Engineer: A leucine on one strand of the target sits where both helices of our 63-residue minibinder lie against it. The target is a bacterial MazF family transcriptional regulator.

The target sequence is: MRRGEVYRTRERVSERGGKPGFYVVVSRTFVAEHEDVSTVVCAPVYGEVLGLTTEVVLGPEDGLPRTSAIRCDFLTLMFKTKLTHFVSTLSATKLAQLNRALAHALELPLGPGSIAPFR

The starting binder, our first baseline, is: GPDYSGYTKKQKGQEYKKIDKKFEKYKKDLEEELKSGKISKKIFDRKLLNKTAEITAAALLLF

Folding the sequences together gives this model.
């Protein structure tokens, strides 16, 4: 599993109050690939698009059944074992949008000399 | 919160592994309480949700 991959849960996930859904891996690939690490940080994908700067719009081109949004305001740890079905890998364009949305959600500076880019 | 300023990527990865192992142990212990009947499914889900939120906040400091 790598940063920018989209997964679907098979069943409800207690870490999220039991909702099945789509999740995007936002942890660094070093964490996501590590065999001894059981969790990753994910952003949930919701069917409602609110138009926030902390959202990334996804659709069928990203493997989603409908237009949806990555919600970067609701980052959560998930056990890798709950991310049971690989769906897609975000395009370079969508990954760049994700990085910007995460910076907004975490109140990180986006200026050229002050940004710590997500990887 | 904890101050990870000055940590290298390797040191942040090691701190993430510590948080990961604590959370894995907490979940395993909570699963045993559910299996033994010490807690209900409703209490299990609520405790896991609250711990997930707590540990997520700690993990975000290690980005």
């Amino acid at each position: 599993m790598r940063r920018g991959e989209v997964y679907r849960t098979r069943e409800r996930v207690s870490e999220r109050g039991g909702k099945p859904g789509f999740y995007v891996v936002v942890s660094r690939t070093f964490v996501a690939e590590h065999e001894d690490v059981s969790t990753v940080v994910c952003a949930p994908v919701y069917g409602e698009v609110l138009g926030l700067t902390t959202e990334v719009v996804l659709g069928p081109e990203d493997g989603l059944p409908r237009t949806s949004a990555i919600r970067c305001d609701f980052l959560t740890l998930m056990f890798k074992t709950k991310l049971t079905h690989f769906v897609s890998t975000l395009s370079a364009t969508k990954l760049a949008q994700l990085n910007r949305a995460l910076a907004h959600a975490l109140e990180l500076p986006l200026g050229p000399g002050s940004i710590a880019p997500f990887r | 919160g904890p101050d990870y300023s000055g940590y290298t990527k390797k040191q942040k990865g090691q701190e993430y592994k510590k948080i990961d192992k604590k959370f894995e142990k907490y979940k395993k212990d909570l699963e045993e309480e559910l299996k033994s009947g010490k807690i209900s499914k409703k209490i299990f889900d609520r405790k896991l949700l609250n711990k997930t939120a707590e540990i997520t906040a700690a993990a975000l400091l290690l980005f």

Analyst: That is the target's Leu77. The binder's first helix also runs along target Val37, Ser38 and Thr39, while its second passes Leu75 and Thr76. All the structures and binding effects we discuss are computed, with none measured in a laboratory.

Engineer: How would D20H, in the first helix, change the interaction with the target?

Analyst: It is predicted to weaken it greatly. The binder's Asp20 rests against target Val37 and Ser38, and hydrogen bonds to the backbones and side chains of Ser38 and Thr39. With histidine, no reliable bound arrangement emerges. A bulkier, mostly neutral ring probably cannot replace a compact carboxylate in that network.

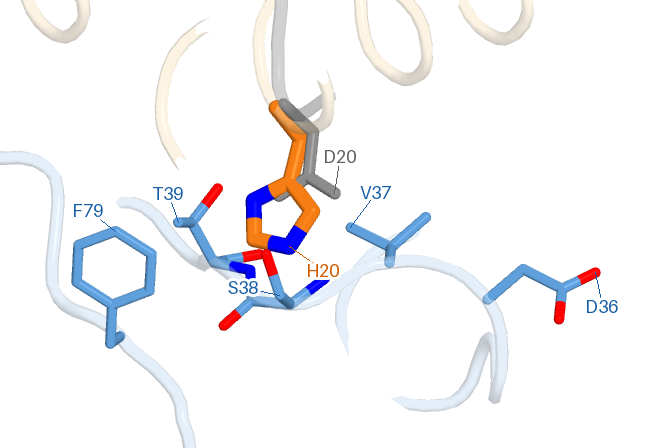
D20H is overlaid on the baseline pose, with the old side chain gray, the new one orange, and target residues including Ser38 and Thr39 blue. Dashes in these pictures mark polar contacts in a single prediction; only those that persist from model to model count as bonds in the text.

Engineer: Would you expect F44I, in the second helix, to destabilise the complex?

Analyst: Yes, the prediction is a much less stable complex. The binder's Phe44 has no steady contact with the target, so contacts don't explain why the variant cannot be placed with confidence. The ring may support the binder's own fold.

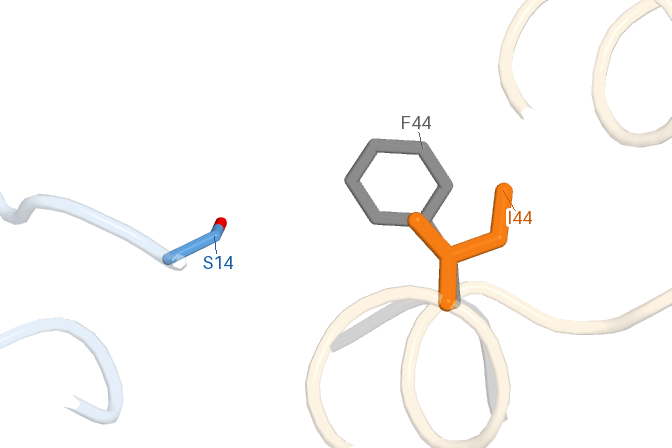
F44I is superimposed on the baseline pose, with target Ser14 drawn.

Engineer: Following L62R, how does the binder compare with the baseline?

Analyst: It is predicted to bind far worse. The binder's Leu62, at the end of the second helix, only grazes target Arg28. The variant's placement is uncertain, but putting another positive charge near that arginine plausibly causes repulsion.

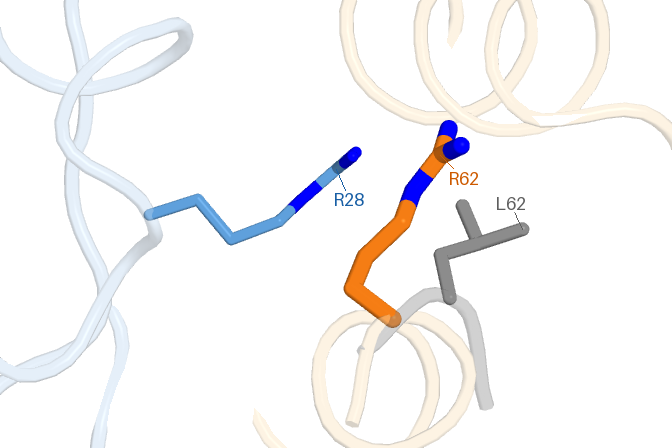
L62R is shown on the baseline pose beside target Arg28.

Engineer: Is the K21F/F63W variant a weaker or stronger partner for the target?

Analyst: Much weaker, by prediction. In the first helix, Lys21 hydrogen bonds to the backbone of target Asp36, while the binder's terminal Phe63 nestles against target Val26, Val41, Leu106 and Phe118. Phenylalanine cannot make the lysine's side-chain bond, and tryptophan may crowd that hydrophobic patch. With both changed and no dependable pose, I can't assign the loss to either.

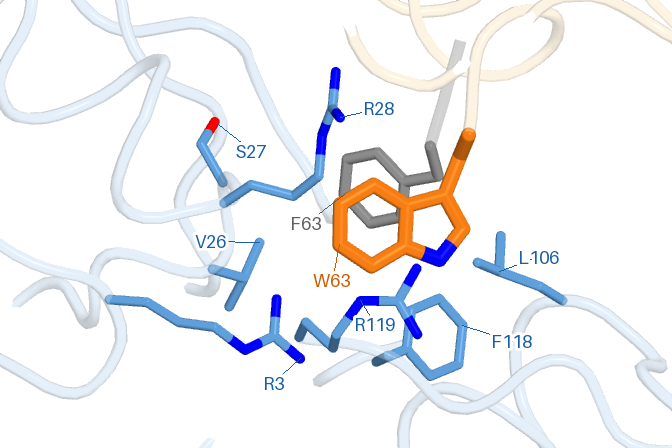
F63W is laid onto the baseline pose among target residues including Val26, Leu106 and Phe118.

Engineer: Would you anticipate T52R binding less well than the baseline?

Analyst: Yes, weaker binding is predicted. Thr52, in the binder's second helix, lies against target Glu15. Arginine might seem a natural partner for glutamate, but there is no trustworthy pose to support a salt bridge. The long side chain may fit poorly where threonine sits.

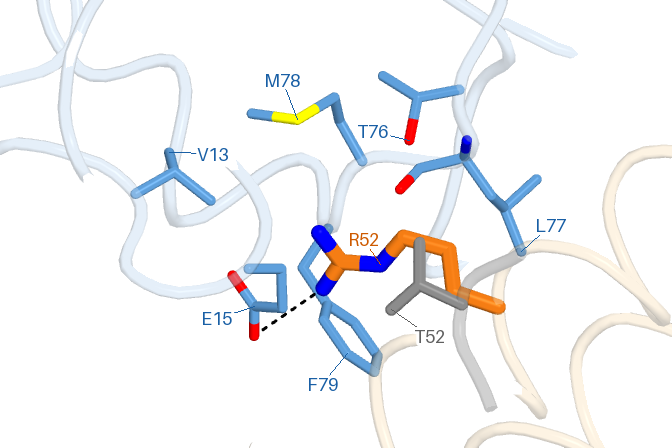
T52R appears with target residues including Glu15, Thr76 and Leu77.

Engineer: What happens to binding in the Y16F variant?

Analyst: Predicted binding goes up, and this becomes the baseline. Tyr16, in the binder's first helix, contacts target Val31, Val37 and Leu77 and hydrogen bonds to Thr39. Phenylalanine keeps the hydrophobic contacts and gives up the hydrogen bonding. Nearby, binder Glu24 gains a bond to target Ser38 as Asp20 loses its bond to that side chain. Perhaps the tyrosine hydroxyl costs more to strip of water than its bonds repay.

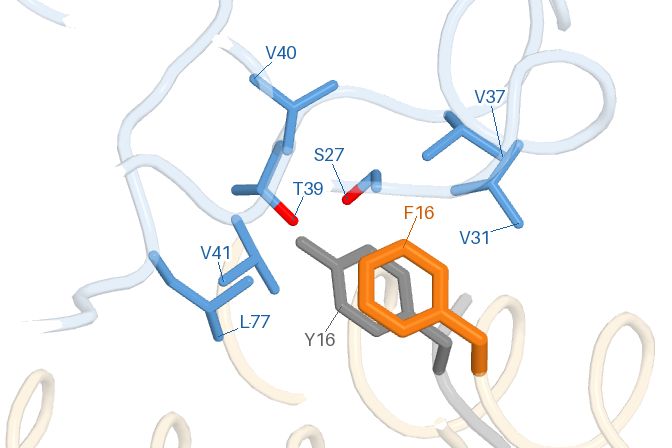
Y16F is shown with target residues including Val31, Val37, Thr39 and Leu77.

Engineer: How would F23W change the interaction?

Analyst: It would weaken it sharply, according to the prediction. Phe23, in the binder's first helix, fits against Thr39, Leu77 and Phe79 on the target's strands. The variant finds no convincing pose, which suggests that this space suits a single ring better than the larger indole.

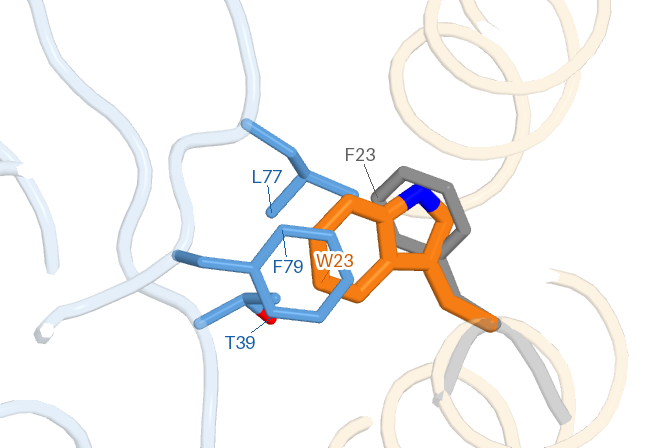
F23W is overlaid on the baseline pose with target Thr39, Leu77 and Phe79.

Engineer: Would you expect L48I/T56I, both in the second helix, to destabilise the complex?

Analyst: Yes, severe destabilisation is expected. The binder's Leu48 only brushes target Glu15, whereas Thr56 sits against target Thr76 and hydrogen bonds to the backbone of Leu77. Isoleucine has no hydroxyl for that bond. Still, the variant has no reliable pose, and this pair alone cannot separate the mutations.

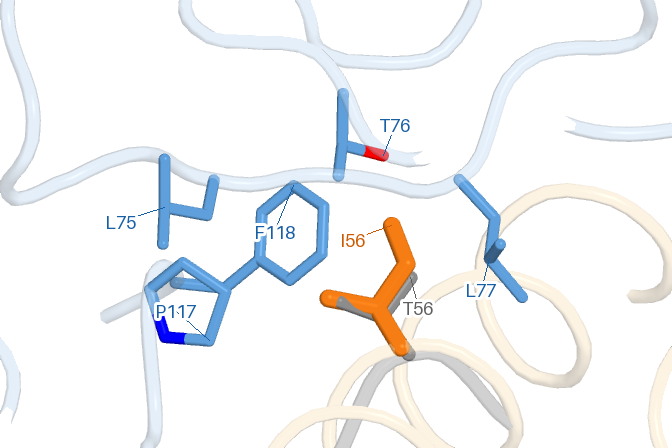
T56I from this pair is laid onto the baseline pose near target Leu75, Thr76 and Leu77.

Engineer: With T56P, how does the binder compare with the baseline?

Analyst: Its computed binding is far worse, and its position on the target is unresolved. Proline also lacks the hydroxyl that presumably links binder Thr56 to the backbone of target Leu77. It may distort the second helix as well, since it has no backbone amide hydrogen.

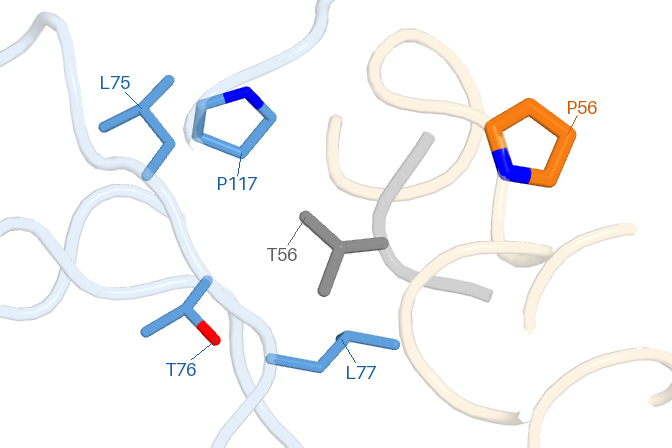
T56P is superimposed on the baseline pose near target Leu75, Thr76 and Leu77.

Engineer: Is K9D/I55A a weaker or stronger partner?

Analyst: Stronger, the prediction says, so both mutations join Y16F in the baseline. Lys9, early in the binder's first helix, hardly meets target Arg28, while Asp9 forms a salt bridge with it and contacts Phe30. In the second helix, trimming Ile55 to alanine leaves only a light touch on target Leu77. The charge reversal is an appealing explanation, but this variant doesn't isolate it.

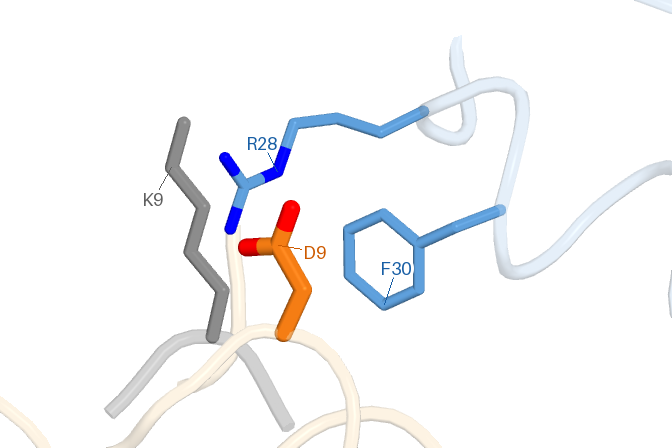
K9D is shown with target Arg28 and Phe30.

Engineer: Would you anticipate T56I alone binding less well than this baseline?

Analyst: Yes, much weaker binding is expected. Binder Thr56 still contacts target Thr76 and bonds to the Leu77 backbone, while isoleucine yields no credible pose. So T56I is damaging without L48I, consistent with a need for the hydroxyl.

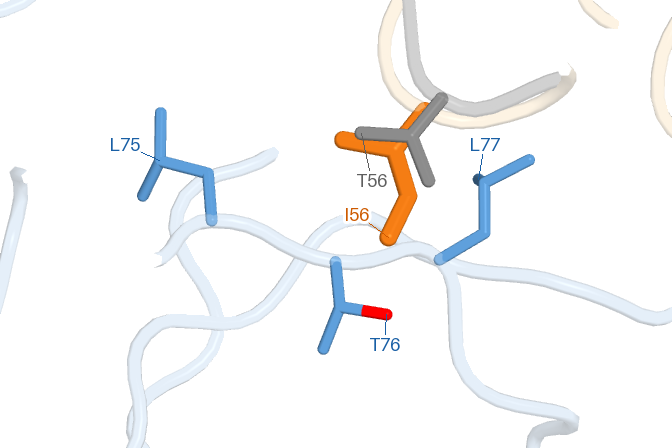
T56I is overlaid on the baseline pose with target Leu75, Thr76 and Leu77.

Engineer: What happens to binding with K17W, in the first helix?

Analyst: It is predicted to rise, and K17W is carried forward. The binder's Lys17 has a salt bridge with target Asp36, whereas tryptophan only skims Asp36 and Val37. Elsewhere, the backbone of binder Leu62 gains a hydrogen bond to target Arg28. A small shift in seating may help, but the local contacts don't explain the gain.

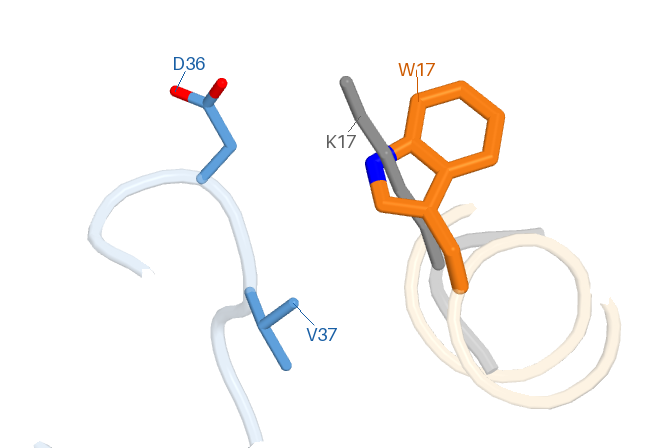
K17W appears beside target Asp36 and Val37.

Engineer: How would F63D change the interaction?

Analyst: The modelled interaction becomes far weaker. Binder Phe63 lies against target Val26, Val41 and Leu106, whereas aspartate makes only glancing contact with Arg3 and Arg28. Binder Leu60 also loses target Leu106, and Leu62 loses its bond to Arg28. New contacts from binder Trp17 and Lys21 around target Asp36 to Ser38 apparently cannot make up for leaving a hydrophobic patch uncovered.

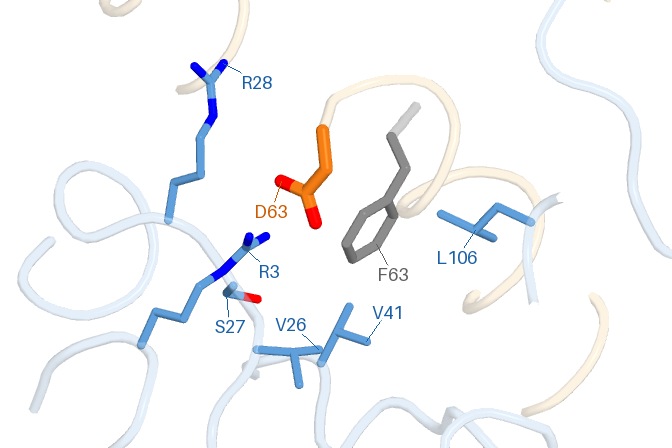
F63D is shown with target residues including Arg3, Val26, Arg28, Val41 and Leu106.

Engineer: Would you expect T56V to destabilise the complex?

Analyst: Yes, a large loss of stability is predicted. Valine is nearly threonine's shape, with a methyl replacing the hydroxyl. It touches target Leu75, Thr76 and Leu77, but the backbone hydrogen bond is gone. Binder Phe16 and Ala59 lose their packing against Leu77, and Phe23 against Thr39, although Lys12 and Trp17 gain contacts. Such a close mimic points to the missing hydroxyl, more than bulk, as the problem shared with isoleucine and proline.

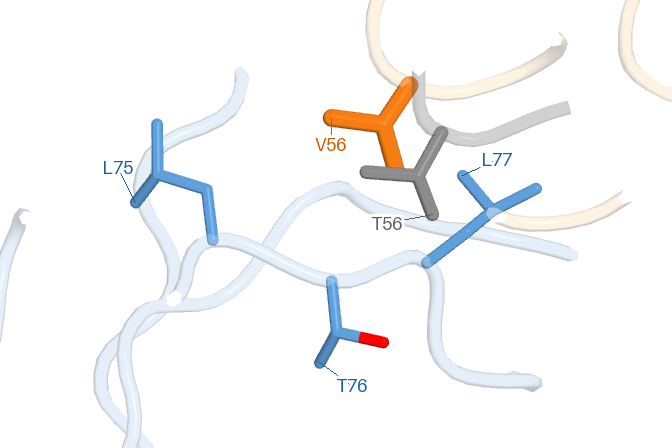
T56V appears with target Leu75, Thr76 and Leu77.

Engineer: Following L60Y, how does binding compare with the baseline?

Analyst: It is computed to be much worse. Leu60, in the binder's second helix, contacts target Leu75 and Leu106, and tyrosine keeps only Leu106. Binder Phe63 picks up Leu75, but Ala59 loses target Leu77. The longer, polar-tipped ring probably disturbs how this helix sits.

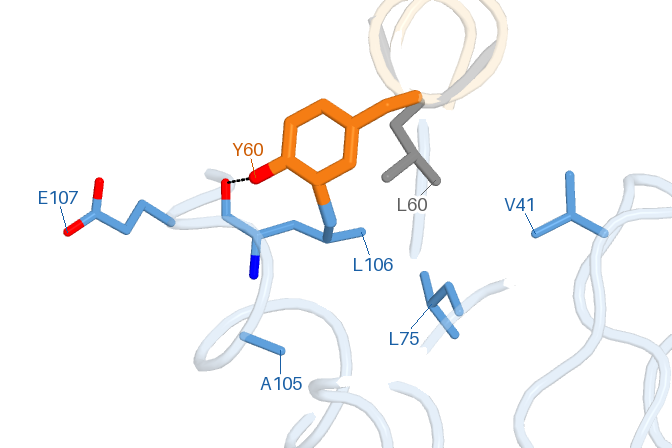
L60Y is shown with target residues including Val41, Leu75 and Leu106.

Engineer: Is D45M a weaker or stronger partner?

Analyst: Apparently neither: predicted binding is about the same, and the baseline stays. Neither aspartate nor methionine at this second-helix position makes a lasting target contact, which fits the indifference to losing the charge.

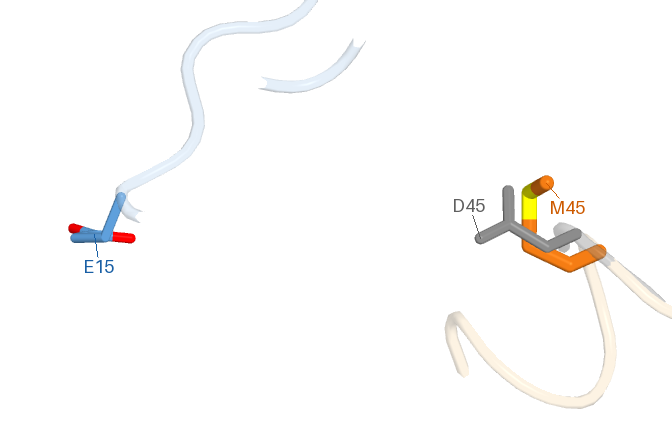
D45M is drawn with target Glu15.

Engineer: Would you anticipate K12A/E24D, both in the first helix, binding less well?

Analyst: Yes, weaker binding is predicted. Replacing binder Lys12 removes a positive charge near target Arg28, and alanine scarcely reaches that residue. Shortening binder Glu24 trades its hydrogen bond to target Ser38 for packing against Ser38 and Phe79. Binder Lys21 gains a bond to Ser38, while Leu60 loses target Leu106. The losses may outweigh any relief from repulsion, but neither mutation is isolated.

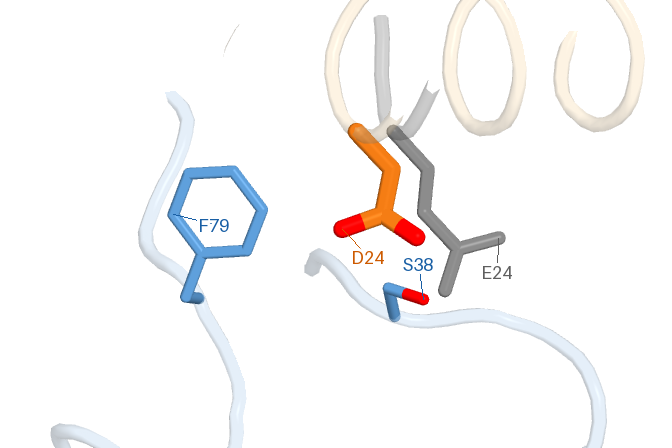
E24D appears with target Ser38 and Phe79.

Engineer: What happens to binding in the A55T variant?

Analyst: It is expected to stay put, so the baseline keeps Ala55. Threonine turns alanine's faint contact with target Leu77 into packing, and binder Lys12 now rests against target Arg28. Added contact brings no clear predicted benefit here.

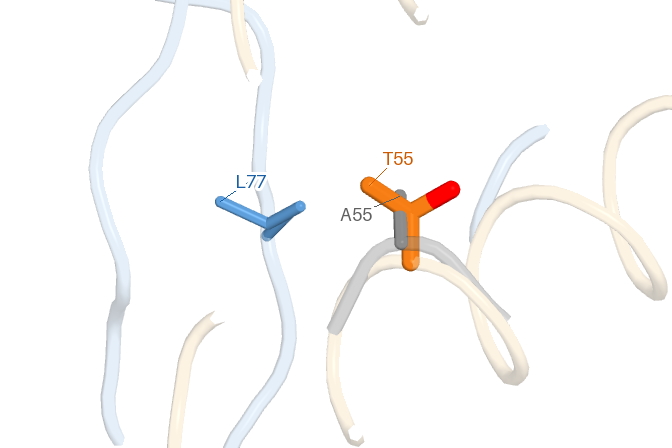
A55T is shown beside target Leu77.

Engineer: How would T56I change the interaction now that the baseline includes Trp17?

Analyst: It is again predicted to weaken it greatly. Binder Thr56 contacts target Thr76 and bonds to the Leu77 backbone, and the isoleucine variant has no reliable placement. Trp17 does not seem to make the hydroxyl dispensable.

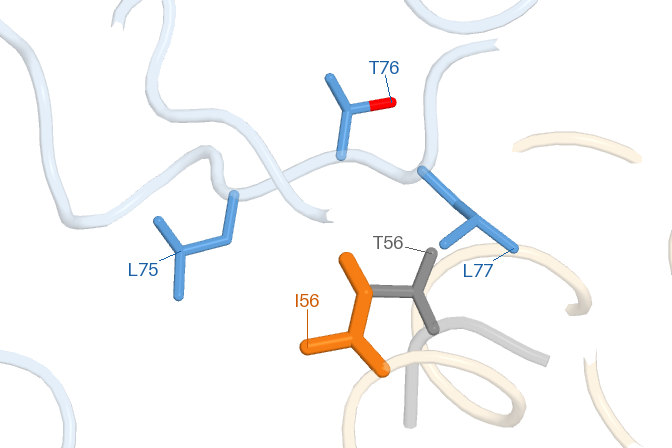
T56I is drawn with target Leu75, Thr76 and Leu77.

Engineer: Which design comes out best overall?

Analyst: The one carrying K9D/Y16F/K17W/I55A. It is predicted to bind far better than the start, and its interface is modelled with confidence.

Its sequence is: GPDYSGYTDKQKGQEFWKIDKKFEKYKKDLEEELKSGKISKKIFDRKLLNKTAEATAAALLLF

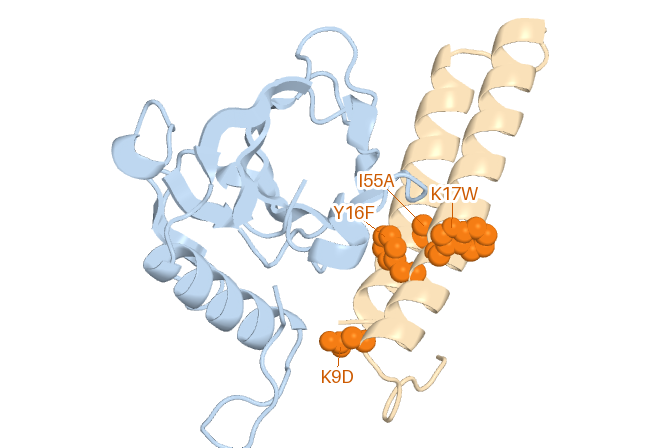
The whole final complex shows the target in pale blue and the binder in pale orange, with side chains that differ from the start as orange spheres.

Engineer: So what does this target want from a binder?

Analyst: The predictions favor closely fitted hydrophobic side chains alongside small polar ones that reach the target's backbone. On the binder, that means phenylalanine at 16 and 23 around target Leu77, with Leu60 and Phe63 covering the patch around target Leu106. Binder Asp20 bonds to the backbone of target Ser38 and Thr39, and binder Thr56 to that of Leu77.

They also favor tryptophan at binder position 17, for unclear reasons. Asp9 facing target Arg28 and Glu24 reaching target Ser38 look useful, though the evidence comes from paired mutations. Binder positions 45 and 55 tolerate the changes tried.

The predictions argue against larger rings at binder positions 23 and 60, histidine at 20, aspartate at 63, and arginine at 52 or 62. They favor keeping Phe44 despite its lack of steady target contact, and keeping the hydroxyl at 56, where even valine is a poor substitute.